A walk-through of single mutations in a nanobody against a Klebsiella OB-fold protein

The surface that the binder covers is a place where a loop of the target runs into a strand. The loop offers an aromatic side chain and small polar residues, while the strand and its neighbours offer a greasy patch with charged residues around its rim. The target is an OB-fold protein from Klebsiella, and the sequence shown may be only one domain of it. The binder is a nanobody, a single antibody domain that reaches its target mainly through three loops, CDR1, CDR2 and CDR3. Every structure and every outcome described here was computed, and none was measured in a laboratory.

Target sequence: LRMNMMISYQELVRTFPSSLSEFSAQEIFDAYSANTVAADKQFKGKWLIISGKVGDINTDITNSAYVAFSVDDSFNSPQASFIESEEDKLANLRQGQYVKAICIGNGDIAKTPMLKNCTLVE
Starting nanobody: QVQLVESGGGSVQAGGSLRLSCAASGNTSSILIMGWFRQAPGKEREGVAALITKVGVTYYADSVKGRFTVSLDNAKNTVYLQMNSLKPEDTALYYCAAKVLRSGRSRYNFGDMDYWGQGTQVTVSA

Computed backbone of the complex, before any changes:
């Protein structure tokens, strides 16, 4: 049962959403580099799968763990913040490791794509 | 391989409730989406409810919102469909289905599930 999801989100549709989309970290980076308004329409507030190689694993000032994915630009690498229960799994990741995570798009900071509420799906 | 076995179907009068269960076995750690579909006589199969197993996000067809609830028991690898305020229009063969995570890049379409159960009949009389 597949419906064209280009129809307005506010319209009442008799079918539930047609897909869960997967994007590479590079694709998400490219979209935000090209046009942040368009990228927000595509990703912000939506559940999606991001895939790519781990570039960095770190914590922010609030002690939340995140992964920065390897892309062509080390300053604007997409950053995925993980839920607290995933911290032990993140501690086992290595730079260069290929991972998939399901996340909510969270806009960008100066064209650096941000994702939140991530869970590893491997 | 994933196997799905539905149970809980039956006959009920309009306004009643039923709870369907779908037990998953096999390579259940690969399951990304689980859902319920139904096919009434003379109609195409339609999606009823689905959830993304890792994060618990749920989706519902408009015709069942507020009446049906899908949930997952991770310990038992079992998805449930609680059906309340049943109407004769809900009469159908109900299928459990699962979509698995794939290597490589994929769009995971909810209408194109990888594994299907045999179905369980729900009949709602006026």
């Amino acid at each position: 049962l597949r419906m064209n999801m280009m129809i307005s989100y506010q319209e009442l549709v008799r079918t539930f959403p047609s897909s869960l989309s997967e994007f590479s970290a590079q694709e998400i980076f490219d979209a935000y580099s090209a046009n942040t308004v368009a990228a927000d329409k595509q990703f912000k507030g939506k559940w999606l799968i991001i895939s790519g190689k781990v570039g960095d694993i770190n914590t922010d000032i609030t002690n939340s763990a995140y992964v920065a994915f390897s892309v062509d630009d080390s300053f604007n690498s997409p950053q995925a913040s993980f839920i607290e229960s995933e911290e032990d799994k993140l501690a086992n990741l290595r730079q260069g490791q290929y991972v998939k995570a399901i996340c909510i798009g969270n806009g960008d900071i100066a064209k650096t794509p941000m994702l939140k509420n991530c869970t590893l799906v491997e | 391989q994933v196997q799905l076995v539905e149970s809980g179907g039956g006959s009920v009068q309009a306004g009643g409730s039923l709870r369907l269960s779908c037990a998953a076995s096999g390579n259940t750690s690969s399951i990304l989406i689980m859902g319920w579909f139904r096919q009434a006589p003379g109609k195409e199969r339609e999606g009823v409810a689905a959830l993304i197993t890792k994060v618990g996000v749920t989706y519902y067809a408009d015709s069942v919102k507020g009446r049906f609830t899908v949930s997952l028991d991770n310990a038992k690898n079992t998805v449930y469909l609680q059906m309340n305020s049943l109407k004769p229009e809900d009469t159908a063969l109900y299928y459990c289905a699962a979509k698995v995570l794939r290597s490589g890049r994929s769009r995971y379409n909810f209408g194109d599930m990888d594994y299907w159960g045999q179905g369980t009949q729900v009949t709602v009389s006026a």

Residues are counted straight along each chain, not by an antibody numbering scheme. On the target, the loop residues are F16 and S18, with P17 between them. The strand that follows supplies S19, L20 and E22. W47, I49, I102 and V121 form the rest of the greasy patch, and K100 and E122 bring charge to its edge.

In the starting model, CDR3 of the binder lay along the target's loop and first strand. Its S106, Y108 and F110 made backbone-to-backbone hydrogen bonds with E22, L20 and S18, so the two chains ran side by side there. The side chain of F110 also rested on F16, S18, S19 and L20, and that of Y108 on L20 and I49. From CDR1, L32 covered L20 and I49. From CDR2, A50 and Y59 met F16, while I52, K54, V55 and V57 spread over L20, W47, I102 and V121. This design was the first template. Each trial below changed one residue of the current template, and the template was replaced only when a mutation did better.

Trial 1 was G111R, near the end of CDR3. The mutation is predicted to be harmless, leaving binding about where it was, and the template did not change. G111 had only a faint contact with the target's S18, and R111 had no more than that. A long, charged side chain probably points away from the target here, so it neither earns nor costs much.

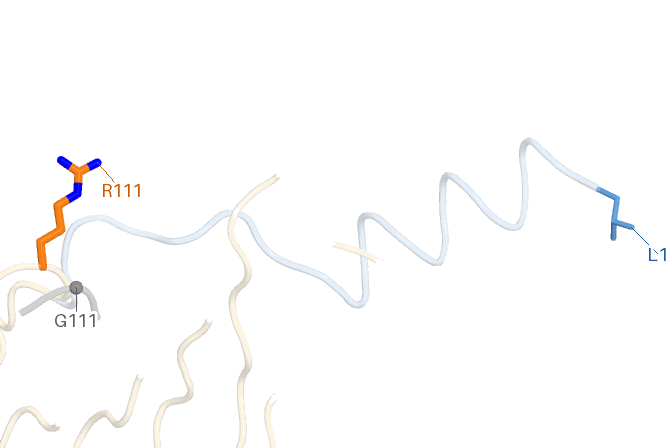
Close-up of G111R, with the old residue in gray, the new side chain in orange and the target's L1 in blue. Only one of the repeated predictions is pictured each time, with dashes for its possible hydrogen bonds; a bond that most other predictions lack is treated as absent in the text.

Trial 2 was F110Y, in the stretch of CDR3 that runs beside the target's loop. Predicted binding was weaker, so F110 stayed. The phenylalanine had been lying against F16, S18, S19 and L20. For Y110 the model gave no placement that could be trusted, so its new contacts cannot be read. Tyrosine is phenylalanine with an added hydroxyl, and that polar group may be unwelcome against a mostly greasy surface.

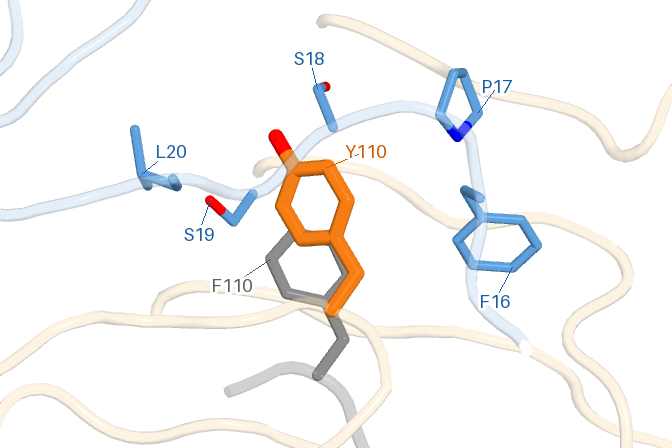
Close-up of F110Y beside the target's F16, P17, S18, S19 and L20.

Trial 3 was A50V, at the start of CDR2. It is predicted to make no real difference to binding, and A50 was kept. Alanine and valine both rested on the target's F16. Elsewhere, the binder's R105 came to lie against E27 and its R107 no longer lay against S19. The slightly larger greasy side chain seems to be accepted beside F16 without adding anything that counts.

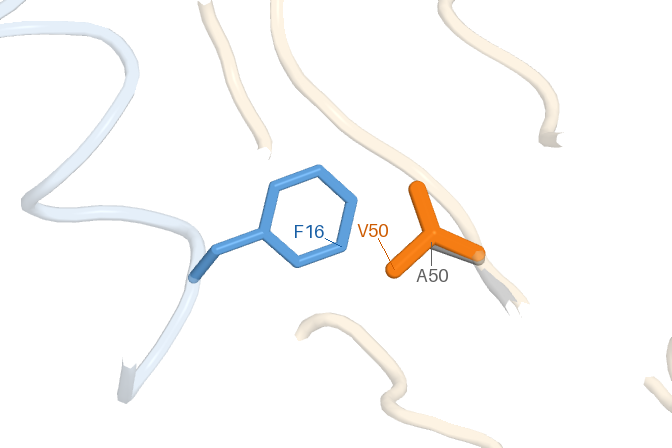
Close-up of A50V beside the target's F16, with the old binder laid onto the new pose.

Trial 4 was Y108R, in the middle of CDR3. The mutation is predicted to weaken binding severely, and the template stood. Y108 had covered L20 and I49 with its ring, while its backbone was hydrogen-bonded to that of L20. No reliable position was predicted for R108, so what replaced those contacts is unknown. A likely reason for the loss is that a charged side chain is a poor substitute for an aromatic ring over two greasy residues.

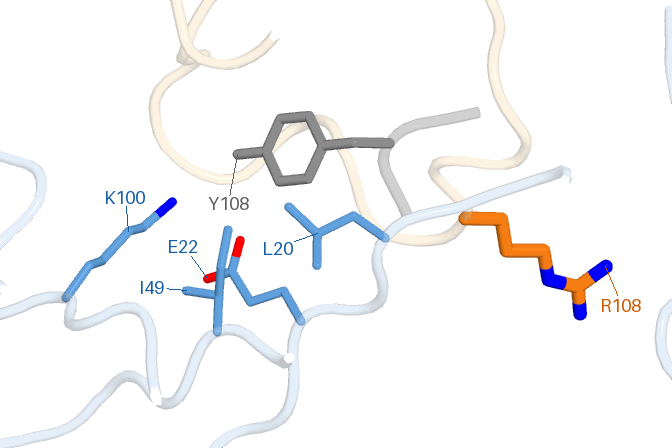
Close-up of Y108R near the target's L20, E22, I49 and K100, with the variant laid onto the earlier design's pose.

Trial 5 was R105S, a little earlier in CDR3. Predicted binding was stronger, and the design with S105 became the new template. The contacts do not explain the gain, because arginine and serine alike only grazed the target's E22. It can at least be inferred that the large, charged side chain was doing little useful work at this spot.

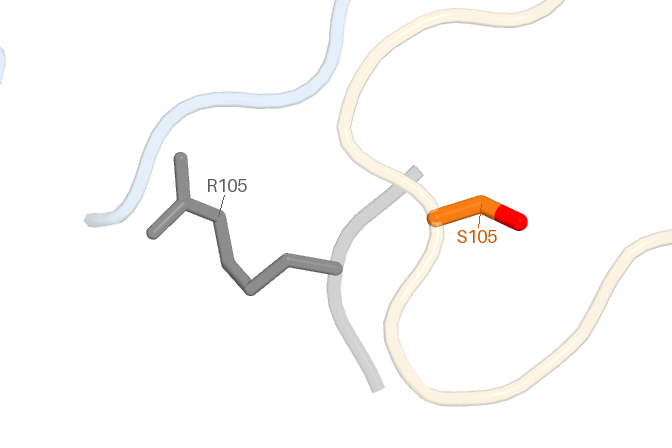
Close-up of R105S, where no target residue is close enough to be drawn, with the old binder laid onto the new pose.

Trial 6 was L32I, in CDR1. This mutation is predicted to impair binding, and L32 was retained. The leucine had lain over L20 and I49, whereas I32 touched I102 instead. The binder's R102 gained a hydrogen bond from its backbone to K100, which evidently did not make up for the change. Leucine and isoleucine are equally greasy and equal in size, so the difference probably lies in their shape, which decides which neighbours each can cover.

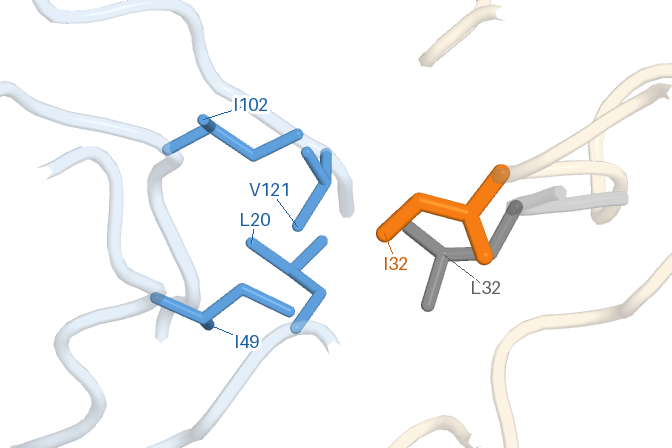
Close-up of L32I beside the target's L20, I49, I102 and V121.

Trial 7 was R102F, early in CDR3. Predicted binding came out weaker, and R102 remained in the template. Neither side chain did more than graze the target's K100, so the contacts give no reason for the loss. Charge does not offer a simple one either, since arginine and lysine are both positive and removing one of them might have been expected to help.

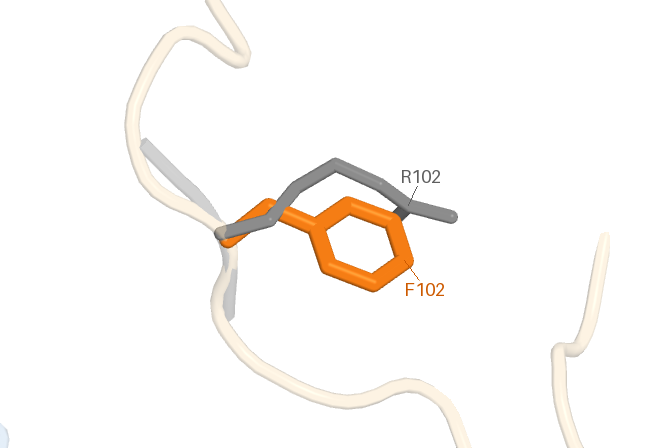
Close-up of R102F, where no target residue is close enough to be drawn.

Trial 8 was K54V, in CDR2. It is predicted to be harmful, and the lysine was kept. K54 had rested on I102 and V121. V54 still met V121 but touched T119 in place of I102. Valine is greasy, which should suit this patch, but it is also much shorter than lysine. Lost reach toward I102 may therefore be part of the cause.

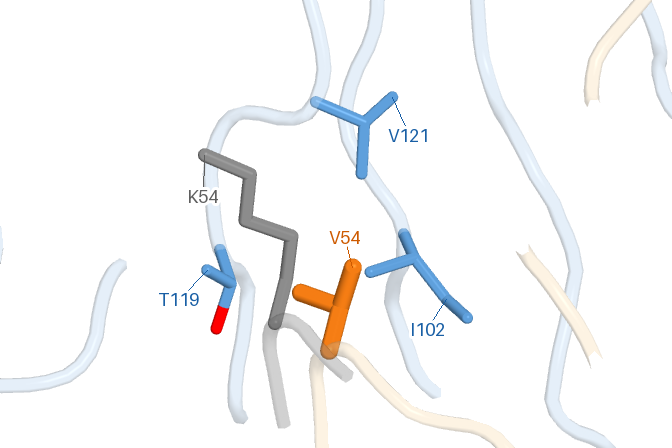
Close-up of K54V beside the target's I102, T119 and V121.

Trial 9 was F110W, at the CDR3 position already seen in trial 2. The mutation is predicted to diminish binding greatly, and the template was unchanged. F110 had been lying against F16, S18 and S19, but W110 received no dependable placement, so its contacts are unknown. Tryptophan is aromatic and greasy too, which makes its greater bulk the likelier problem.

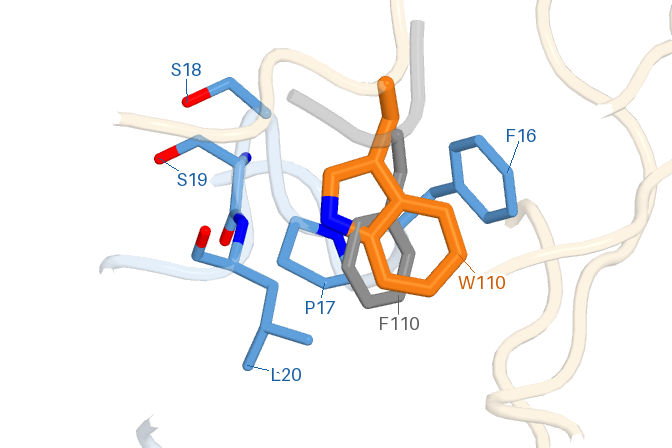
Close-up of F110W beside the target's F16, P17, S18, S19 and L20.

Trial 10 was Y59F, toward the end of CDR2. Predicted binding was weaker for it, and Y59 stayed in place. The contacts point the other way, if anywhere: Y59 had only brushed F16, S18 and W47, while F59 settled more firmly against S18. The one chemical difference is the hydroxyl of tyrosine, so that group probably matters, though the model shows no contact that accounts for it.

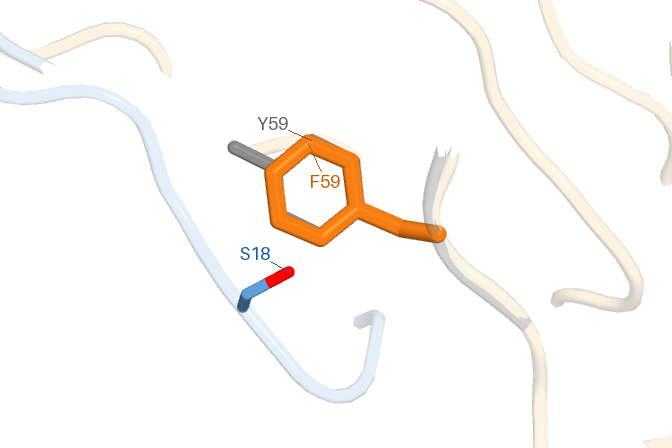
Close-up of Y59F beside the target's S18, with the old binder laid onto the new pose.

Trial 11 was V57A, also in CDR2. The mutation is predicted to boost binding, and it was carried forward, so the template now held both S105 and A57. Valine and alanine each rested on the target's W47, and the binder's L32 lost its contact with I49. Nothing in these contacts accounts for the improvement. Perhaps the smaller side chain simply sits more comfortably against the large ring of W47.

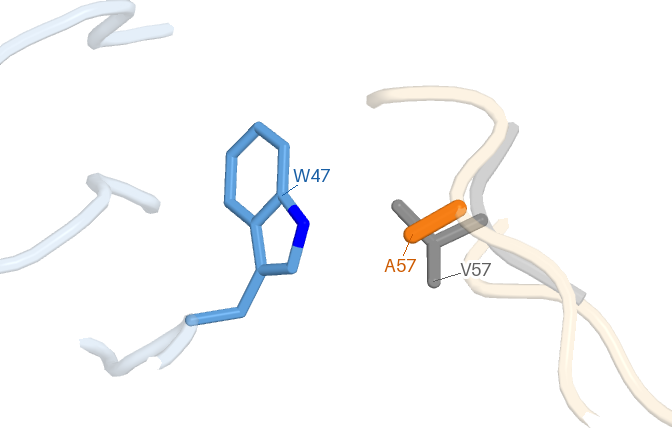
Close-up of V57A beside the target's W47.

Trial 12 was F110Y, the same mutation as in trial 2, now made in the improved template. It is predicted to weaken binding by a wide margin, and F110 was kept. This time the model placed the tyrosine with confidence. Y110 still lay against F16, S18 and S19, but the contact with L20 and the backbone-to-backbone hydrogen bond with S18 were gone, as was the contact of the binder's Y59 with S18. The result again suggests that an added hydroxyl is poorly tolerated here.

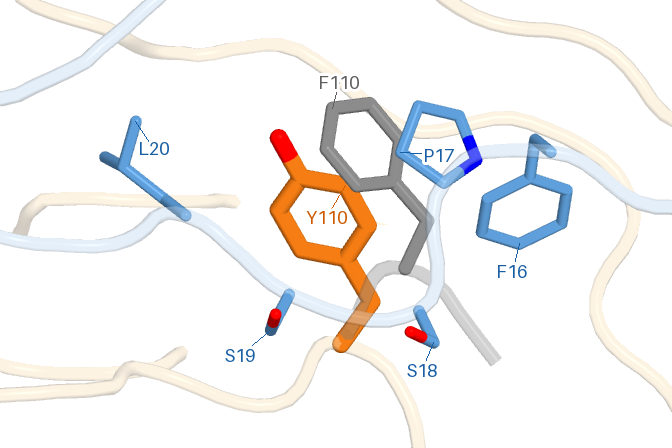
Close-up of F110Y in the newer template, beside the target's F16, P17, S18, S19 and L20.

Trial 13 was Y59A, in CDR2. Predicted binding was much weaker, and the tyrosine was retained. Y59 had packed against S18, which A59 scarcely reached. The framework residue F37 of the binder also lost its contact with F16. Cutting an aromatic ring down to a single methyl group leaves little to cover this part of the surface, which probably explains much of the drop.

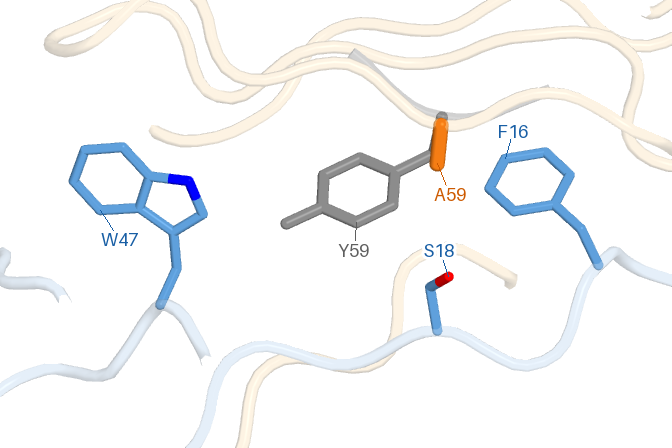
Close-up of Y59A beside the target's F16, S18 and W47.

Trial 14 was F110S, once more at the centre of the CDR3 contact. This change is predicted to harm binding badly, and the template stood. S110 made only slight contact with L20 and S21, and the whole binder shifted on the target. The hydrogen bonds of S106 with E22, R107 with S19 and Y108 with L20 were all lost. A small polar side chain cannot replace the greasy ring, and without that ring this edge of the interface seems not to hold its place.

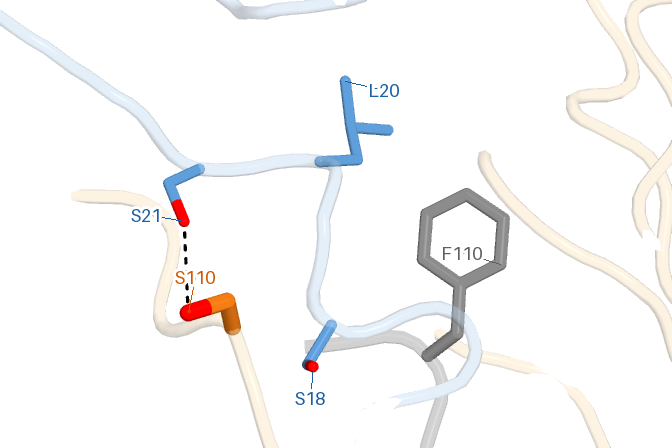
Close-up of F110S beside the target's S18, L20 and S21, with the old binder laid onto the new pose.

Trial 15 was Y108K, in CDR3. The mutation is predicted to impair binding, and Y108 remained. K108 lay against E22 and formed a salt bridge with E27, and the binder moved to a new position. There, I33 met L20, Y59 met P17, and the backbone of R102 hydrogen-bonded to K100. In exchange, S106 and R107 lost their hydrogen bonds with E22 and S19, and F110 left F16. The new charge pairing apparently did not repay the loss of the aromatic ring and the older contacts.

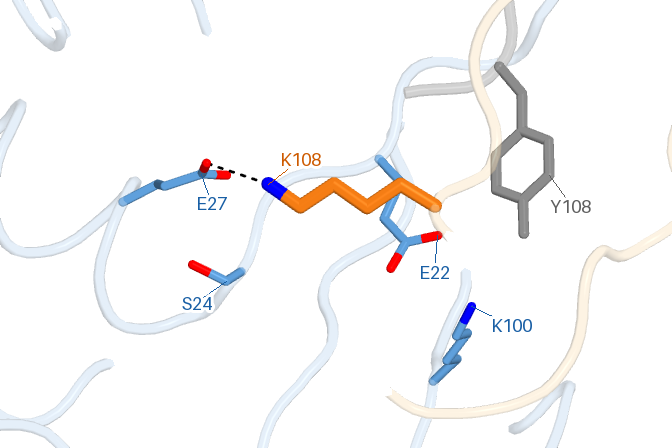
Close-up of Y108K near the target's E22, S24, E27 and K100, with the old binder laid onto the new pose.

Trial 16 was R107Q, the neighbouring CDR3 residue. Predicted binding was essentially unchanged, and the template kept its arginine. Both side chains packed against the target's S19, and the hydrogen bond to S19 was present in each case. Since glutamine is polar but uncharged, the positive charge of arginine is probably not essential here.

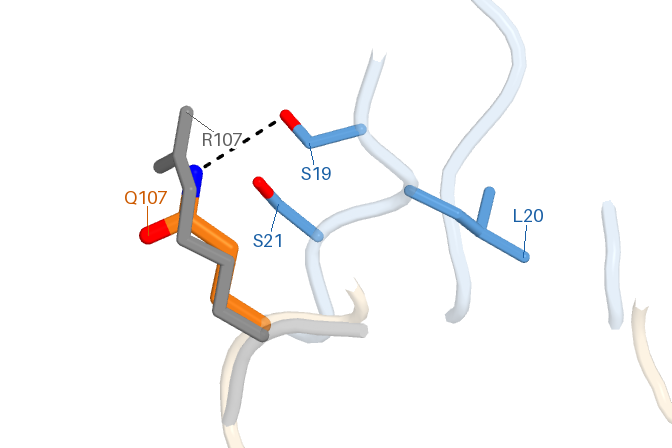
Close-up of R107Q beside the target's S19, L20 and S21.

Trial 17 was Y108N, back at the middle of CDR3. It is predicted to reduce binding strongly, and Y108 was kept. The side chain of N108 formed a hydrogen bond to the backbone of L20 and packed against that residue, but the backbone-to-backbone hydrogen bond and the contact with I49 were lost. Asparagine is small and polar, so it probably makes a poor cover for greasy I49.

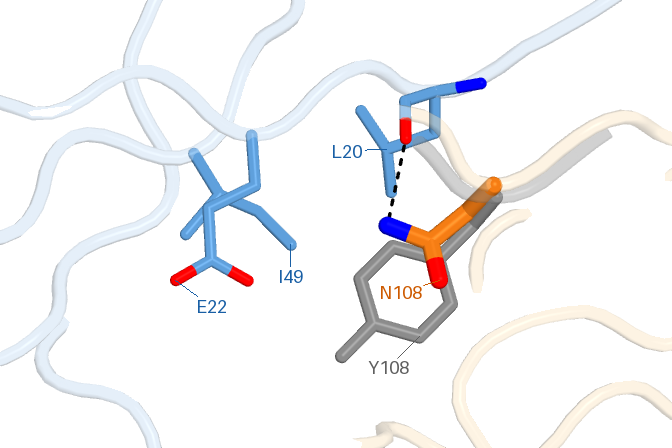
Close-up of Y108N beside the target's L20, E22 and I49.

Trial 18 was N109F, between Y108 and F110 in CDR3. The mutation is predicted to strengthen binding, and it was added to the template. N109 had only skimmed S18 and S19, whereas F109 packed against Y9 and S19. Around it, F37 of the binder met T15, G47 formed a backbone-to-backbone hydrogen bond with T15, and D112 met L12, while F110 gave up its contact with L20. A large aromatic side chain probably finds a partner in Y9 that the polar asparagine did not.

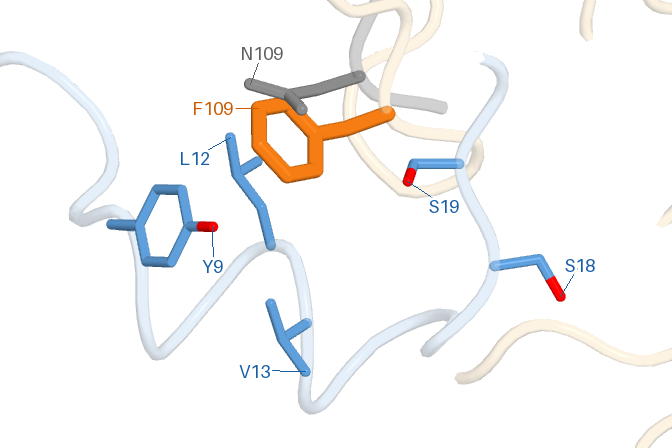
Close-up of N109F beside the target's Y9, L12, V13, S18 and S19.

The best design of the run is therefore the one carrying R105S + V57A + N109F. Its predicted binding is far stronger than that of the starting nanobody, and its modelled interface is confident.

Final nanobody: QVQLVESGGGSVQAGGSLRLSCAASGNTSSILIMGWFRQAPGKEREGVAALITKVGATYYADSVKGRFTVSLDNAKNTVYLQMNSLKPEDTALYYCAAKVLRSGSSRYFFGDMDYWGQGTQVTVSA

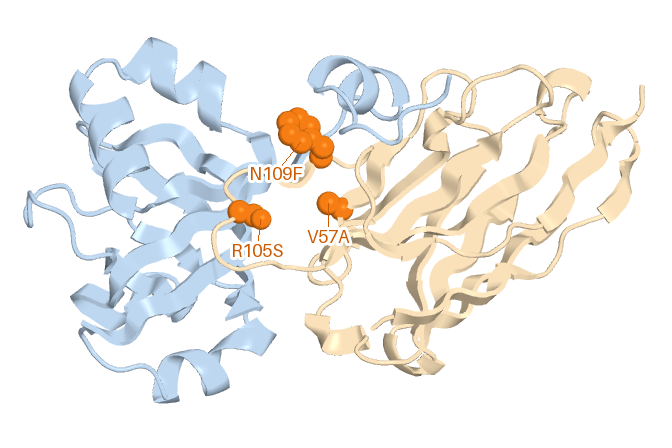
The whole final complex, with the target in pale blue, the binder in pale orange and the side chains that differ from the start as orange spheres.

Taken together, the predictions favor a binder that lays CDR3 along the target's F16 to E22 stretch and covers the greasy patch beside it. Position 110 needs phenylalanine: tyrosine, tryptophan and serine were all predicted to be worse, so extra polarity, extra bulk and loss of the ring are all best avoided. Position 108 needs its tyrosine over L20 and I49, and arginine, lysine and asparagine all fell short there, even when lysine found a salt bridge. Position 59 also favors tyrosine, with the loss of the ring costing more than the loss of the hydroxyl.

Other positions rest on thinner evidence. Leucine at 32 and lysine at 54 were each preferred to the one alternative seen, isoleucine and valine respectively. Arginine at 102 was preferred to phenylalanine for reasons the contacts do not show. A small residue at 57, against W47, and serine in place of arginine at 105 were both favored, again without a clear structural cause. At 109, a large aromatic side chain that can reach Y9 was favored over asparagine. Positions 50, 107 and 111 look more forgiving, since valine, glutamine and arginine made little predicted difference there. I52, V55 and L101 also touch the target in the final model, but they were never varied, so their importance remains open.